Engineer: How does a small protein grip a surface where greasy side chains lie among acids and bases? It has to cover the hydrophobic patches without stranding charged groups away from water. That is the problem at this site on an archaeal HD/PDEase domain-containing protein.

The target sequence, possibly a single domain, is: MSDKVPSEEECMELLKRYNVPENIVEHSIKVKEVALKIARALKEKGVNVDEKLIVAASLLHDLDKAETVGENINMHGKKASEELKKLGMPTVAEIVRKHVLEAILNGELKTLEEKIVYYADKRVLGSKVVSLKERFDYLKERYGLKNKEVKKNIEKSYPKVVELEKELLGWTQEKLL

The starting minibinder, 63 residues long, is: MDYLFDQMSLEQRRNFAEQMAEFLGEEDAELLRRLADMPPGAASEEENEFLMDAFNDFDFLTQ

Predicted starting complex, target first:
Amino acid sequence: MSDKVPSEEECMELLKRYNVPENIVEHSIKVKEVALKIARALKEKGVNVDEKLIVAASLLHDLDKAETVGENINMHGKKASEELKKLGMPTVAEIVRKHVLEAILNGELKTLEEKIVYYADKRVLGSKVVSLKERFDYLKERYGLKNKEVKKNIEKSYPKVVELEKELLGWTQEKLL
Amino acid sequence: MDYLFDQMSLEQRRNFAEQMAEFLGEEDAELLRRLADMPPGAASEEENEFLMDAFNDFDFLTQ
């Protein structure tokens, strides 16, 4: 079974092929930029990080957004993963499947690349880099007032993502982001 | 910019609004329902930003 990691150019072509809206493409580009900053800082420290994989997974994490908006929002992540596996990209597919909020609650994040992409996504609101507090306060205010399960998931995941931030960035006193 | 809602059928837009209404506050749910029924191109810039945010946000709302 093949395991291709597409180039950035190939990722941009896939985003067009799957009709991903421009604002989502802009979001995904920003996530890639954040993830690469983290990856490169870790590599300068001597940690082995696969930059090509991070670029591909960051750019493609919302590949299914157009389809799932029109069909079933609960398939987000899963549908993108299925498509990427069909394209011979199972490692990228796994990172993409795991970018959804509950992955950290379920202990699913295993590799450093999975952790970096997941975390980078939580630091980007639209196309702007924001603090974890800003990102999670936004979600609570918009979605947490009416739905108790959503509120509970946001509240449970926040401290775990803060812990992930410390794992990825706690070694430096300098603001990387 | 080609907004995704303008490319969706009326039934698809209403289905999305129905799915999101479970999570949104009453005012935002009502807004999304009205936007789903609008003719393509009728939404204001602020209303299109709301739609784009809703498209972005459901990563956090689903399992």

Analyst: All the structures and binding effects we discuss are computed, and none is measured. Every mutation is in the binder, and each variant is built on and compared with the running best, initially the starting design.

Engineer: Binder Gln19, in helix 1, lies against target Ile73 and hydrogen-bonds to the backbone of Glu71 and Ile73. Suppose I say p.Gln19Trp would impair recognition of the target. True?

Analyst: True, recognition is predicted to suffer, so Gln19 stays. The variant has no reliable modelled placement, but tryptophan probably cannot reproduce the amide's hydrogen bonds.

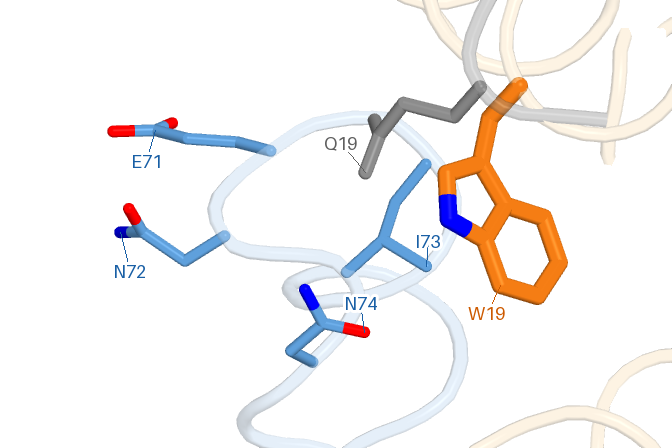
The p.Gln19Trp site, with the old side chain gray, the new one orange, and target Glu71, Asn72, Ile73 and Asn74 blue. Throughout, dashed lines are the polar contacts of just the one model drawn; the description keeps to bonds found in a majority of the models.

Engineer: In helix 3, binder Phe55 touches target Val69, and its backbone hydrogen-bonds to target Lys65. Is binding impaired by p.Phe55Arg?

Analyst: Yes, severely in the prediction, and the mutation is dropped. No trustworthy bound arrangement emerges. A positive charge plausibly suits neither the greasy valine nor the positive lysine.

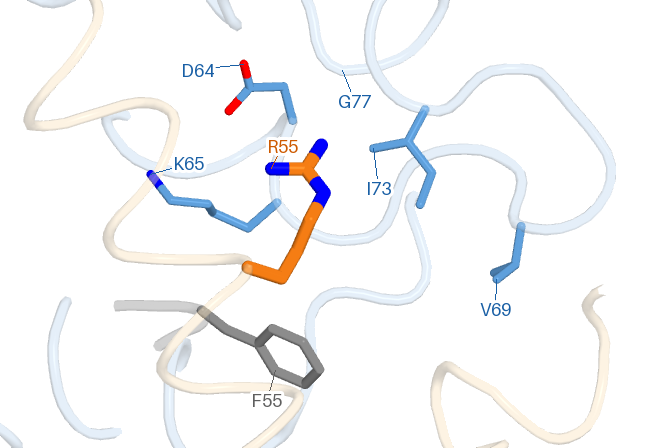
Binder p.Phe55Arg beside target Lys65, Val69 and Ile73.

Engineer: Binder loop residue Thr62 rests on target Ile73 and Asn74. What is the expected binding outcome of p.Thr62Gln?

Analyst: Probably unchanged binding, so threonine remains. Glutamine keeps target Asn74 and trades Ile73 for His76, hydrogen-bonding to its backbone. The exchange looks about even.

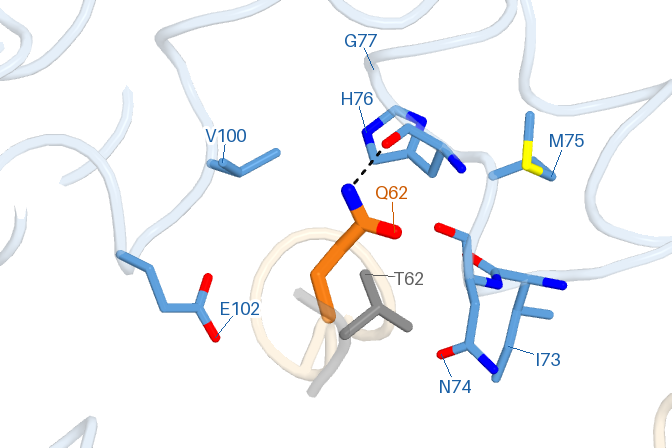
Binder p.Thr62Gln with target Ile73, Asn74 and His76.

Engineer: Binder Leu4, in a loop, covers target Pro21, Ala66 and Val69. Binder Asp57, in helix 3, touches and hydrogen-bonds to target Tyr138 and Tyr143. Together, p.Leu4Val and p.Asp57Glu would impair recognition. True?

Analyst: True, the predicted loss is large, and neither is kept. The new contacts are too uncertain to describe. Valine may fall short of its patch, or glutamate may overshoot the tyrosines, but their effects cannot be separated.

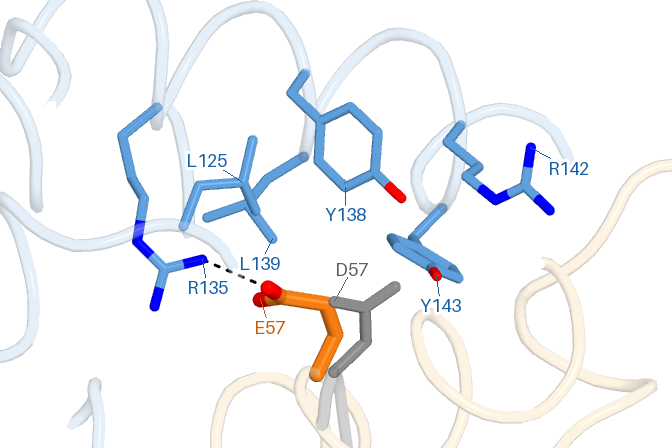
Binder p.Asp57Glu near target Tyr138, Arg142 and Tyr143.

Engineer: Binder Leu4 therefore still covers target Pro21, Ala66 and Val69. Is binding impaired by p.Leu4Phe?

Analyst: Not at all; predicted binding is enhanced, and this becomes the running best. Phenylalanine meets the same residues, perhaps covering them more fully. Elsewhere, binder Asn15 gains a hydrogen bond to the target's Gly70 backbone, while binder Phe58 leaves target Thr68.

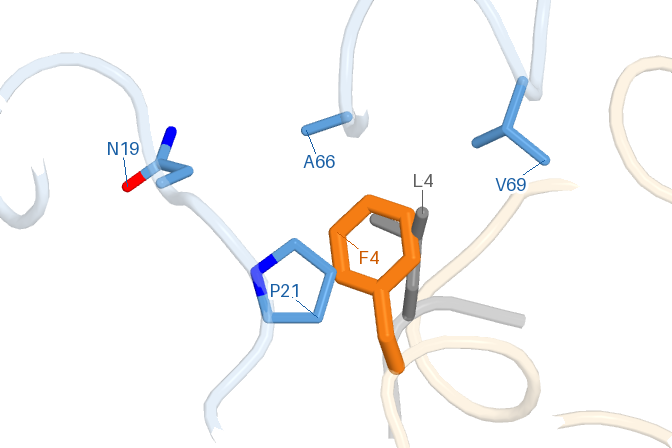
Binder p.Leu4Phe with target Pro21, Ala66 and Val69.

Engineer: In helix 3, binder Asn56 now only grazes the target around Ile24 and Lys65, while binder Phe60 sits against target Leu101, Lys122, Arg135 and Leu139. What should we expect from p.Asn56Gln with p.Phe60Trp?

Analyst: Probably unchanged binding, and neither carries forward. Gln56 contacts target Ile24 and bonds through its own backbone to Lys65, while Trp60 adds target Phe136. The extra contacts bring no evident net benefit.

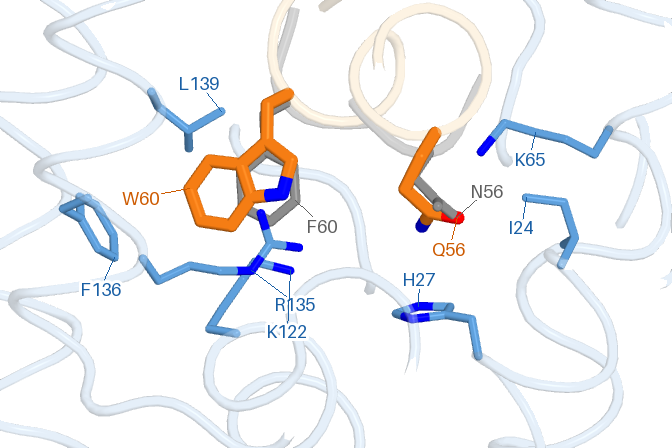
Binder p.Asn56Gln and p.Phe60Trp among target Ile24, Lys65, Phe136 and Leu139.

Engineer: Binder Phe55 still has its contact with target Val69 and its backbone bond to Lys65. My claim is that p.Phe55Ile would impair recognition. True?

Analyst: Not true; recognition is predicted to improve, and Ile55 joins the running best. It preserves both interactions and also nestles against target Lys65, while binder Phe58 regains target Thr68. Given the arginine result, this position seems to favor a hydrophobic side chain, with a compact, branched one fitting better than a ring.

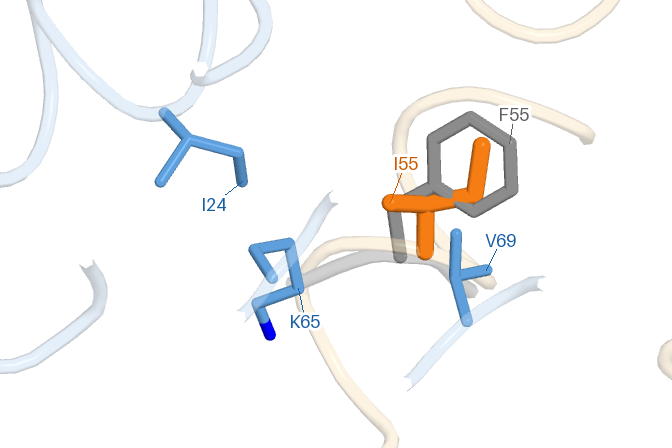
Binder p.Phe55Ile beside target Ile24, Lys65 and Val69.

Engineer: Binder Ala21, in helix 1, hydrogen-bonds through its backbone to target Lys146. Binder Asn56 now does likewise with target Lys65 and touches Ile24. Is binding impaired by p.Ala21Trp plus p.Asn56Tyr?

Analyst: Yes, modelled binding weakens, so both are discarded. Yet the old interactions survive, and Tyr56 adds packing with target His27, Leu125 and Gly126, plus hydrogen bonds to His27, Arg135 and the backbone of Val124 and Gly126. These contacts do not explain the decline, and either mutation could be responsible.

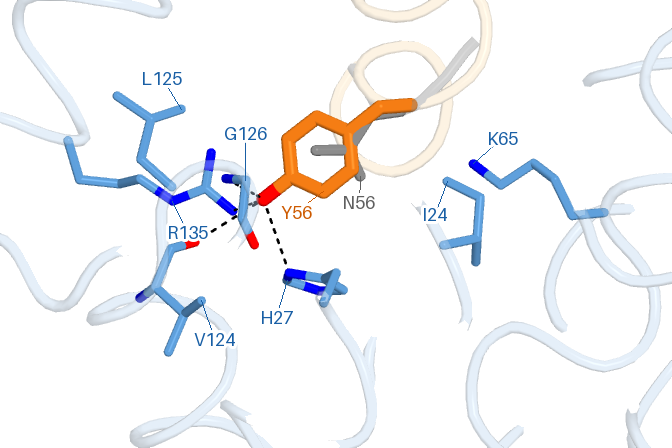
Binder p.Asn56Tyr among target His27, Val124, Leu125, Gly126 and Arg135.

Engineer: Binder Thr62 still touches target Ile73 and Asn74. What is the expected outcome of p.Thr62Gln on this newer running best?

Analyst: Again, probably unchanged binding, and Thr62 stays. This time glutamine hydrogen-bonds to the target's Ile73 backbone and meets Asn74 and Val100. A position so near the chain's end may accommodate several comparable arrangements.

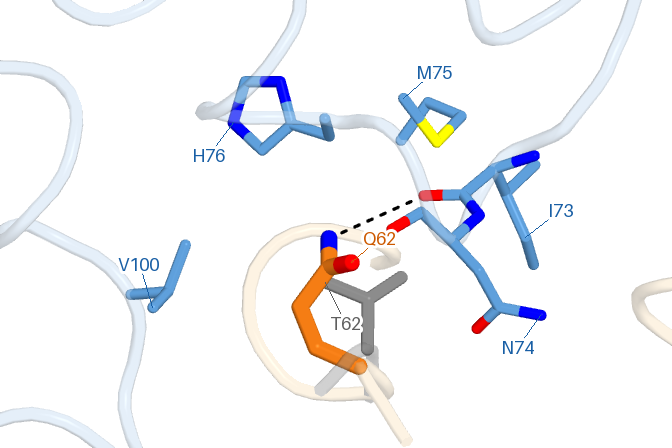
Binder p.Thr62Gln near target Ile73, Asn74 and Val100.

Engineer: Binder Gln19 retains its bonds to the target's Glu71 and Ile73 backbone. In the present background, p.Gln19Trp would impair recognition. True?

Analyst: True, according to the prediction, so glutamine is retained. Tryptophan touches target Ile73 but makes neither hydrogen bond. Binder Asn15 also loses its bond to target Glu71, and binder Phe16 loses target Ile73, suggesting that the bulky ring unsettles its helix 1 neighbors.

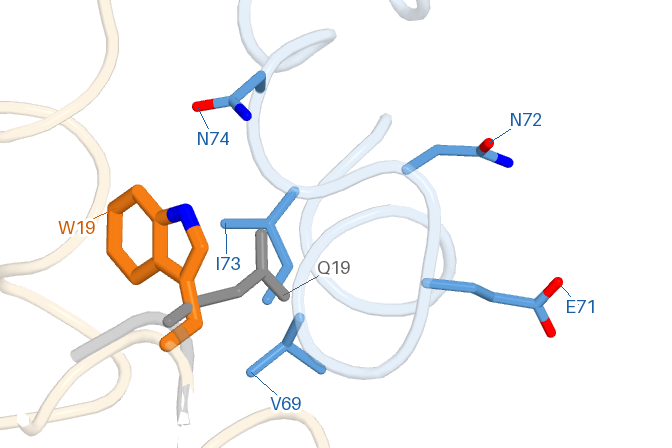
Binder p.Gln19Trp with target Val69, Glu71 and Ile73.

Engineer: Next door, binder Met20 only brushes target Ile73 and Tyr143. Is binding impaired by p.Met20Gln?

Analyst: Yes, predicted binding falls sharply, and Met20 stays. Glutamine skims only Tyr143. Despite some gains elsewhere, binder Gln12, Asn15 and Phe16 lose interactions with target Gly70, Glu71 and Ile73, respectively. Methionine may help position helix 1 through hydrophobic packing that a polar amide cannot supply.

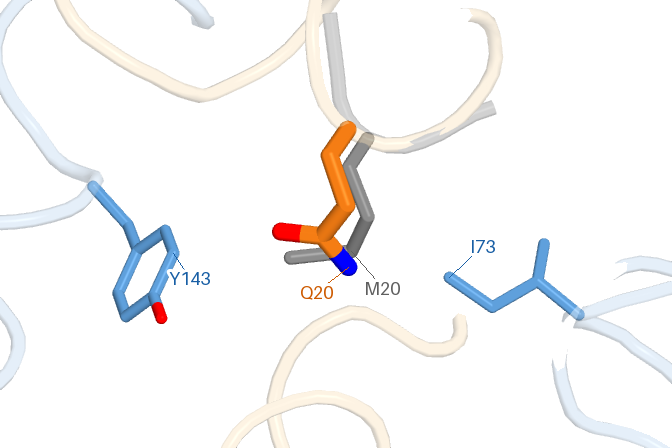
Binder p.Met20Gln near target Ile73 and Tyr143.

Engineer: In helix 3, binder Ala54 scarcely reaches target Tyr143, and binder Phe60 currently contacts target Lys122, Arg135 and Leu139. What is expected of p.Ala54Leu with p.Phe60Met?

Analyst: Probably improved binding, and both enter the running best. Leu54 settles against target Tyr143, while Met60 meets target Leu101, Lys122 and Leu139. Leucine may fill a gap, and flexible methionine may follow the surface better, but neither is tested alone. Meanwhile, binder Phe50 loosens from target Arg142.

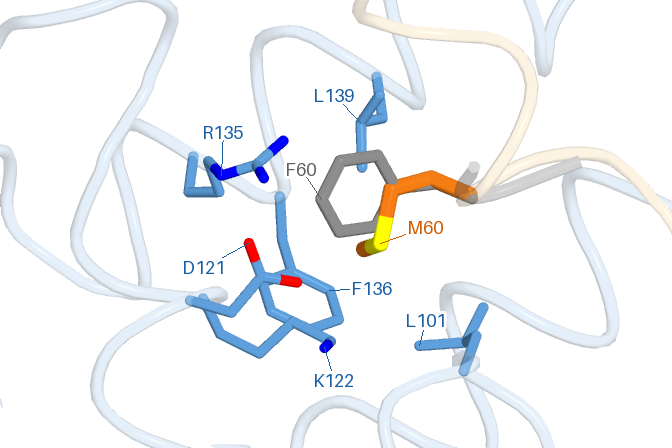
Binder p.Phe60Met among target Leu101, Lys122, Arg135 and Leu139.

Engineer: Binder loop residue Met8 leans on target Val69. Is it true that p.Met8Ile would impair recognition?

Analyst: Not true; predicted recognition stays steady, and the running best keeps Met8. The shorter isoleucine hardly reaches Val69, so that contact probably contributes little.

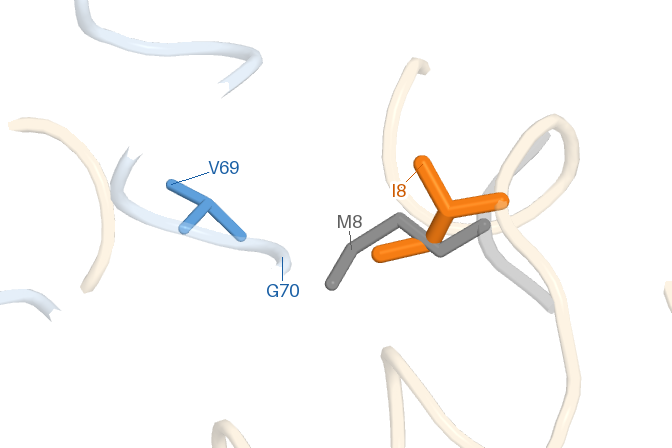
Binder p.Met8Ile beside target Val69 and Gly70.

Engineer: Binder Phe23, in helix 1, lies on target Val150. Is binding impaired by p.Phe23Tyr?

Analyst: No, it is preserved in the model, though the mutation is not adopted. Tyrosine keeps the Val150 contact, and its hydroxyl apparently adds nothing useful.

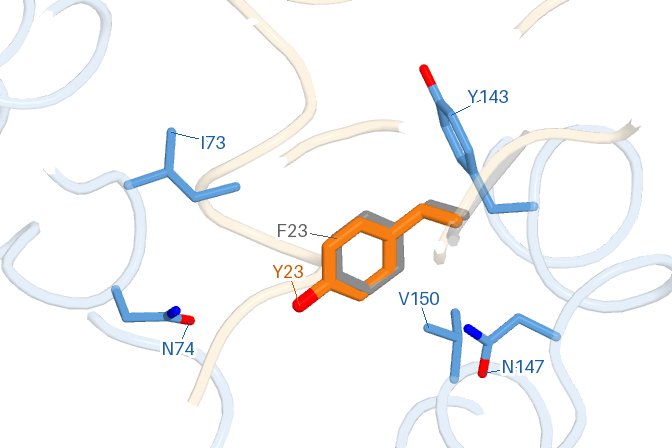
Binder p.Phe23Tyr with target Tyr143, Asn147 and Val150.

Engineer: Binder Phe4 covers target Pro21, Ala66 and Val69, sharing that valine with binder Met8. What is the expected outcome of p.Phe4Leu plus p.Met8Leu?

Analyst: Probably unchanged binding, so Phe4 and Met8 remain. Leu4 covers the same patch, and Leu8 just grazes target Val69 and Gly70. Phenylalanine's earlier advantage does not show here. Leu8 or the intervening mutations might compensate, but the contacts do not settle it.

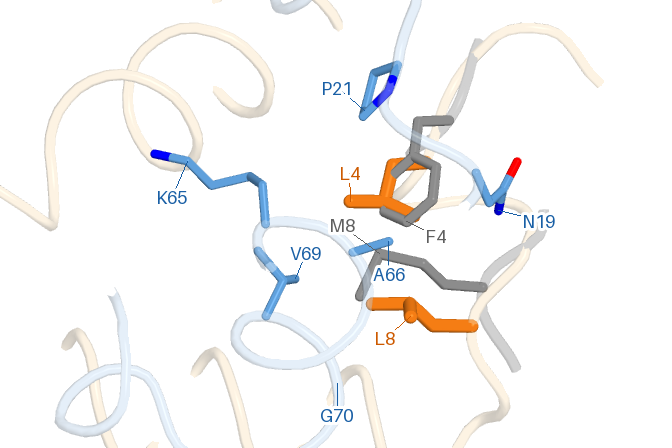
Binder p.Phe4Leu and p.Met8Leu near target Pro21, Ala66, Val69 and Gly70.

Engineer: Binder Phe50, in helix 3, makes only glancing contact with target Arg142. I propose that p.Phe50Trp would impair recognition. True?

Analyst: Not true; computed recognition holds level, and Phe50 stays. Tryptophan's contact is just as marginal, so the larger ring seems to find no additional surface.

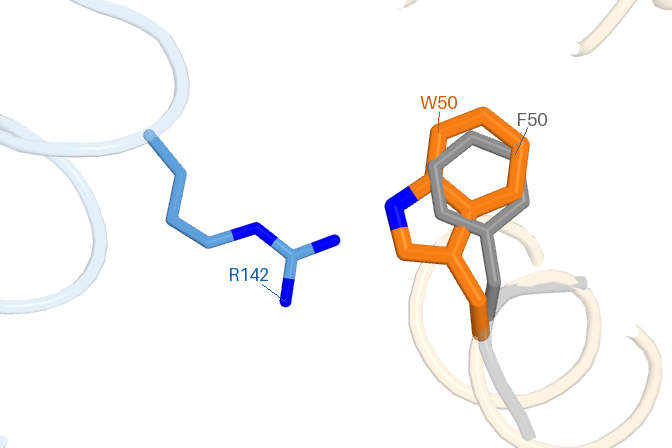
Binder p.Phe50Trp beside target Arg142.

Engineer: Return to binder Phe4, over target Pro21, Ala66 and Val69. Is binding impaired by p.Phe4Ser?

Analyst: Yes, it is predicted to weaken, and serine is rejected. Only the Pro21 contact survives. A small polar side chain likely leaves much of this hydrophobic patch uncovered.

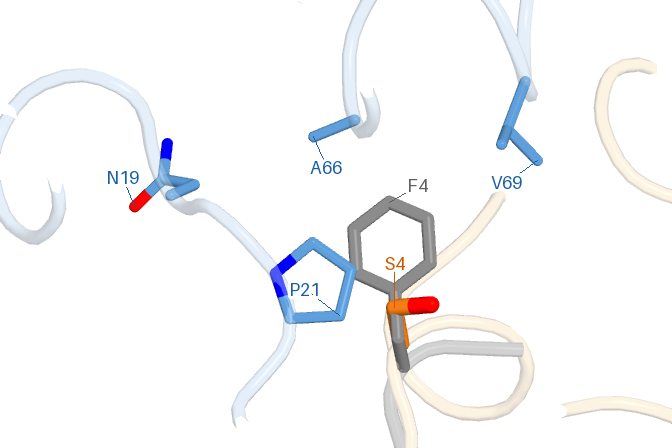
Binder p.Phe4Ser with target Pro21, Ala66 and Val69.

Engineer: Binder Phe23 still rests on target Val150. What binding outcome is expected from p.Phe23Ile?

Analyst: Probably no change, so Phe23 remains. Isoleucine only skims target Ile73, Tyr143, Asn147 and Val150, while target Arg142 switches its salt bridge from binder Asp53 to binder Asp28. Together with the tyrosine variant, this suggests a tolerant position.

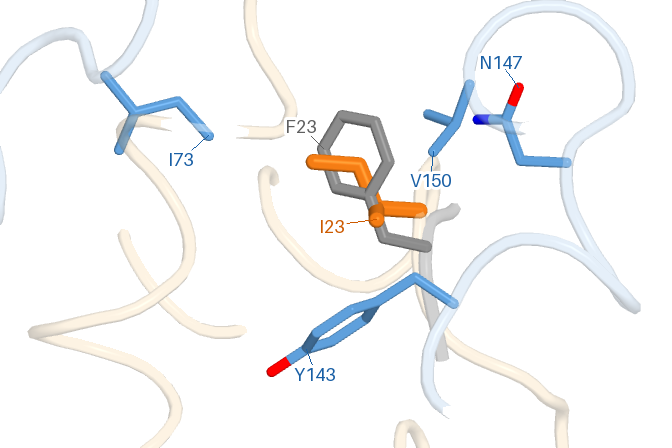
Binder p.Phe23Ile among target Ile73, Tyr143, Asn147 and Val150.

Engineer: Which design comes out best overall?

Analyst: The one carrying p.Leu4Phe, p.Ala54Leu, p.Phe55Ile and p.Phe60Met. It is predicted to bind far better than the starting design, and its interface is modelled with confidence.

Its sequence is: MDYFFDQMSLEQRRNFAEQMAEFLGEEDAELLRRLADMPPGAASEEENEFLMDLINDFDMLTQ

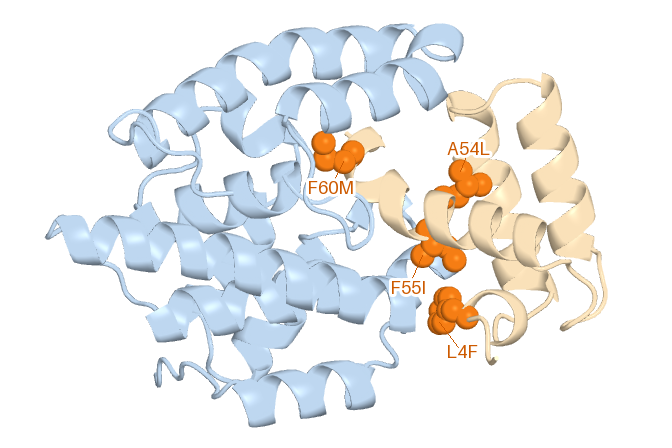
The whole final complex, with the target pale blue, the binder pale orange, and side chains that differ from the start as orange spheres.

Engineer: What does this target want from a binder?

Analyst: The predictions favor well-fitted hydrophobic side chains alongside specific polar contacts. Binder position 4 should cover target Pro21, Ala66 and Val69, with phenylalanine favored and leucine comparable in one combination. On helix 3, they favor Ile55 against target Ile24, Lys65 and Val69, and the pairing of Leu54 on target Tyr143 with Met60 on target Leu101, Lys122 and Leu139.

On helix 1, they favor Gln19, whose amide bonds to the target backbone, and hydrophobic Met20. The modelled interface also uses binder Asp57 on target Tyr138 and Tyr143, binder Phe16 and Phe58 on target Val69 and Ile73, and a salt bridge from binder Asp59 to target Lys65, although no variant isolates their contributions.

The predictions argue against arginine at binder position 55, tryptophan at 19, glutamine at 20 and serine at 4. Positions 8, 23, 50 and 62 accept the mutations tried without benefit. Avoid judging by contacts alone: more of them need not improve predicted binding, and a residue that hardly meets the target can still matter greatly.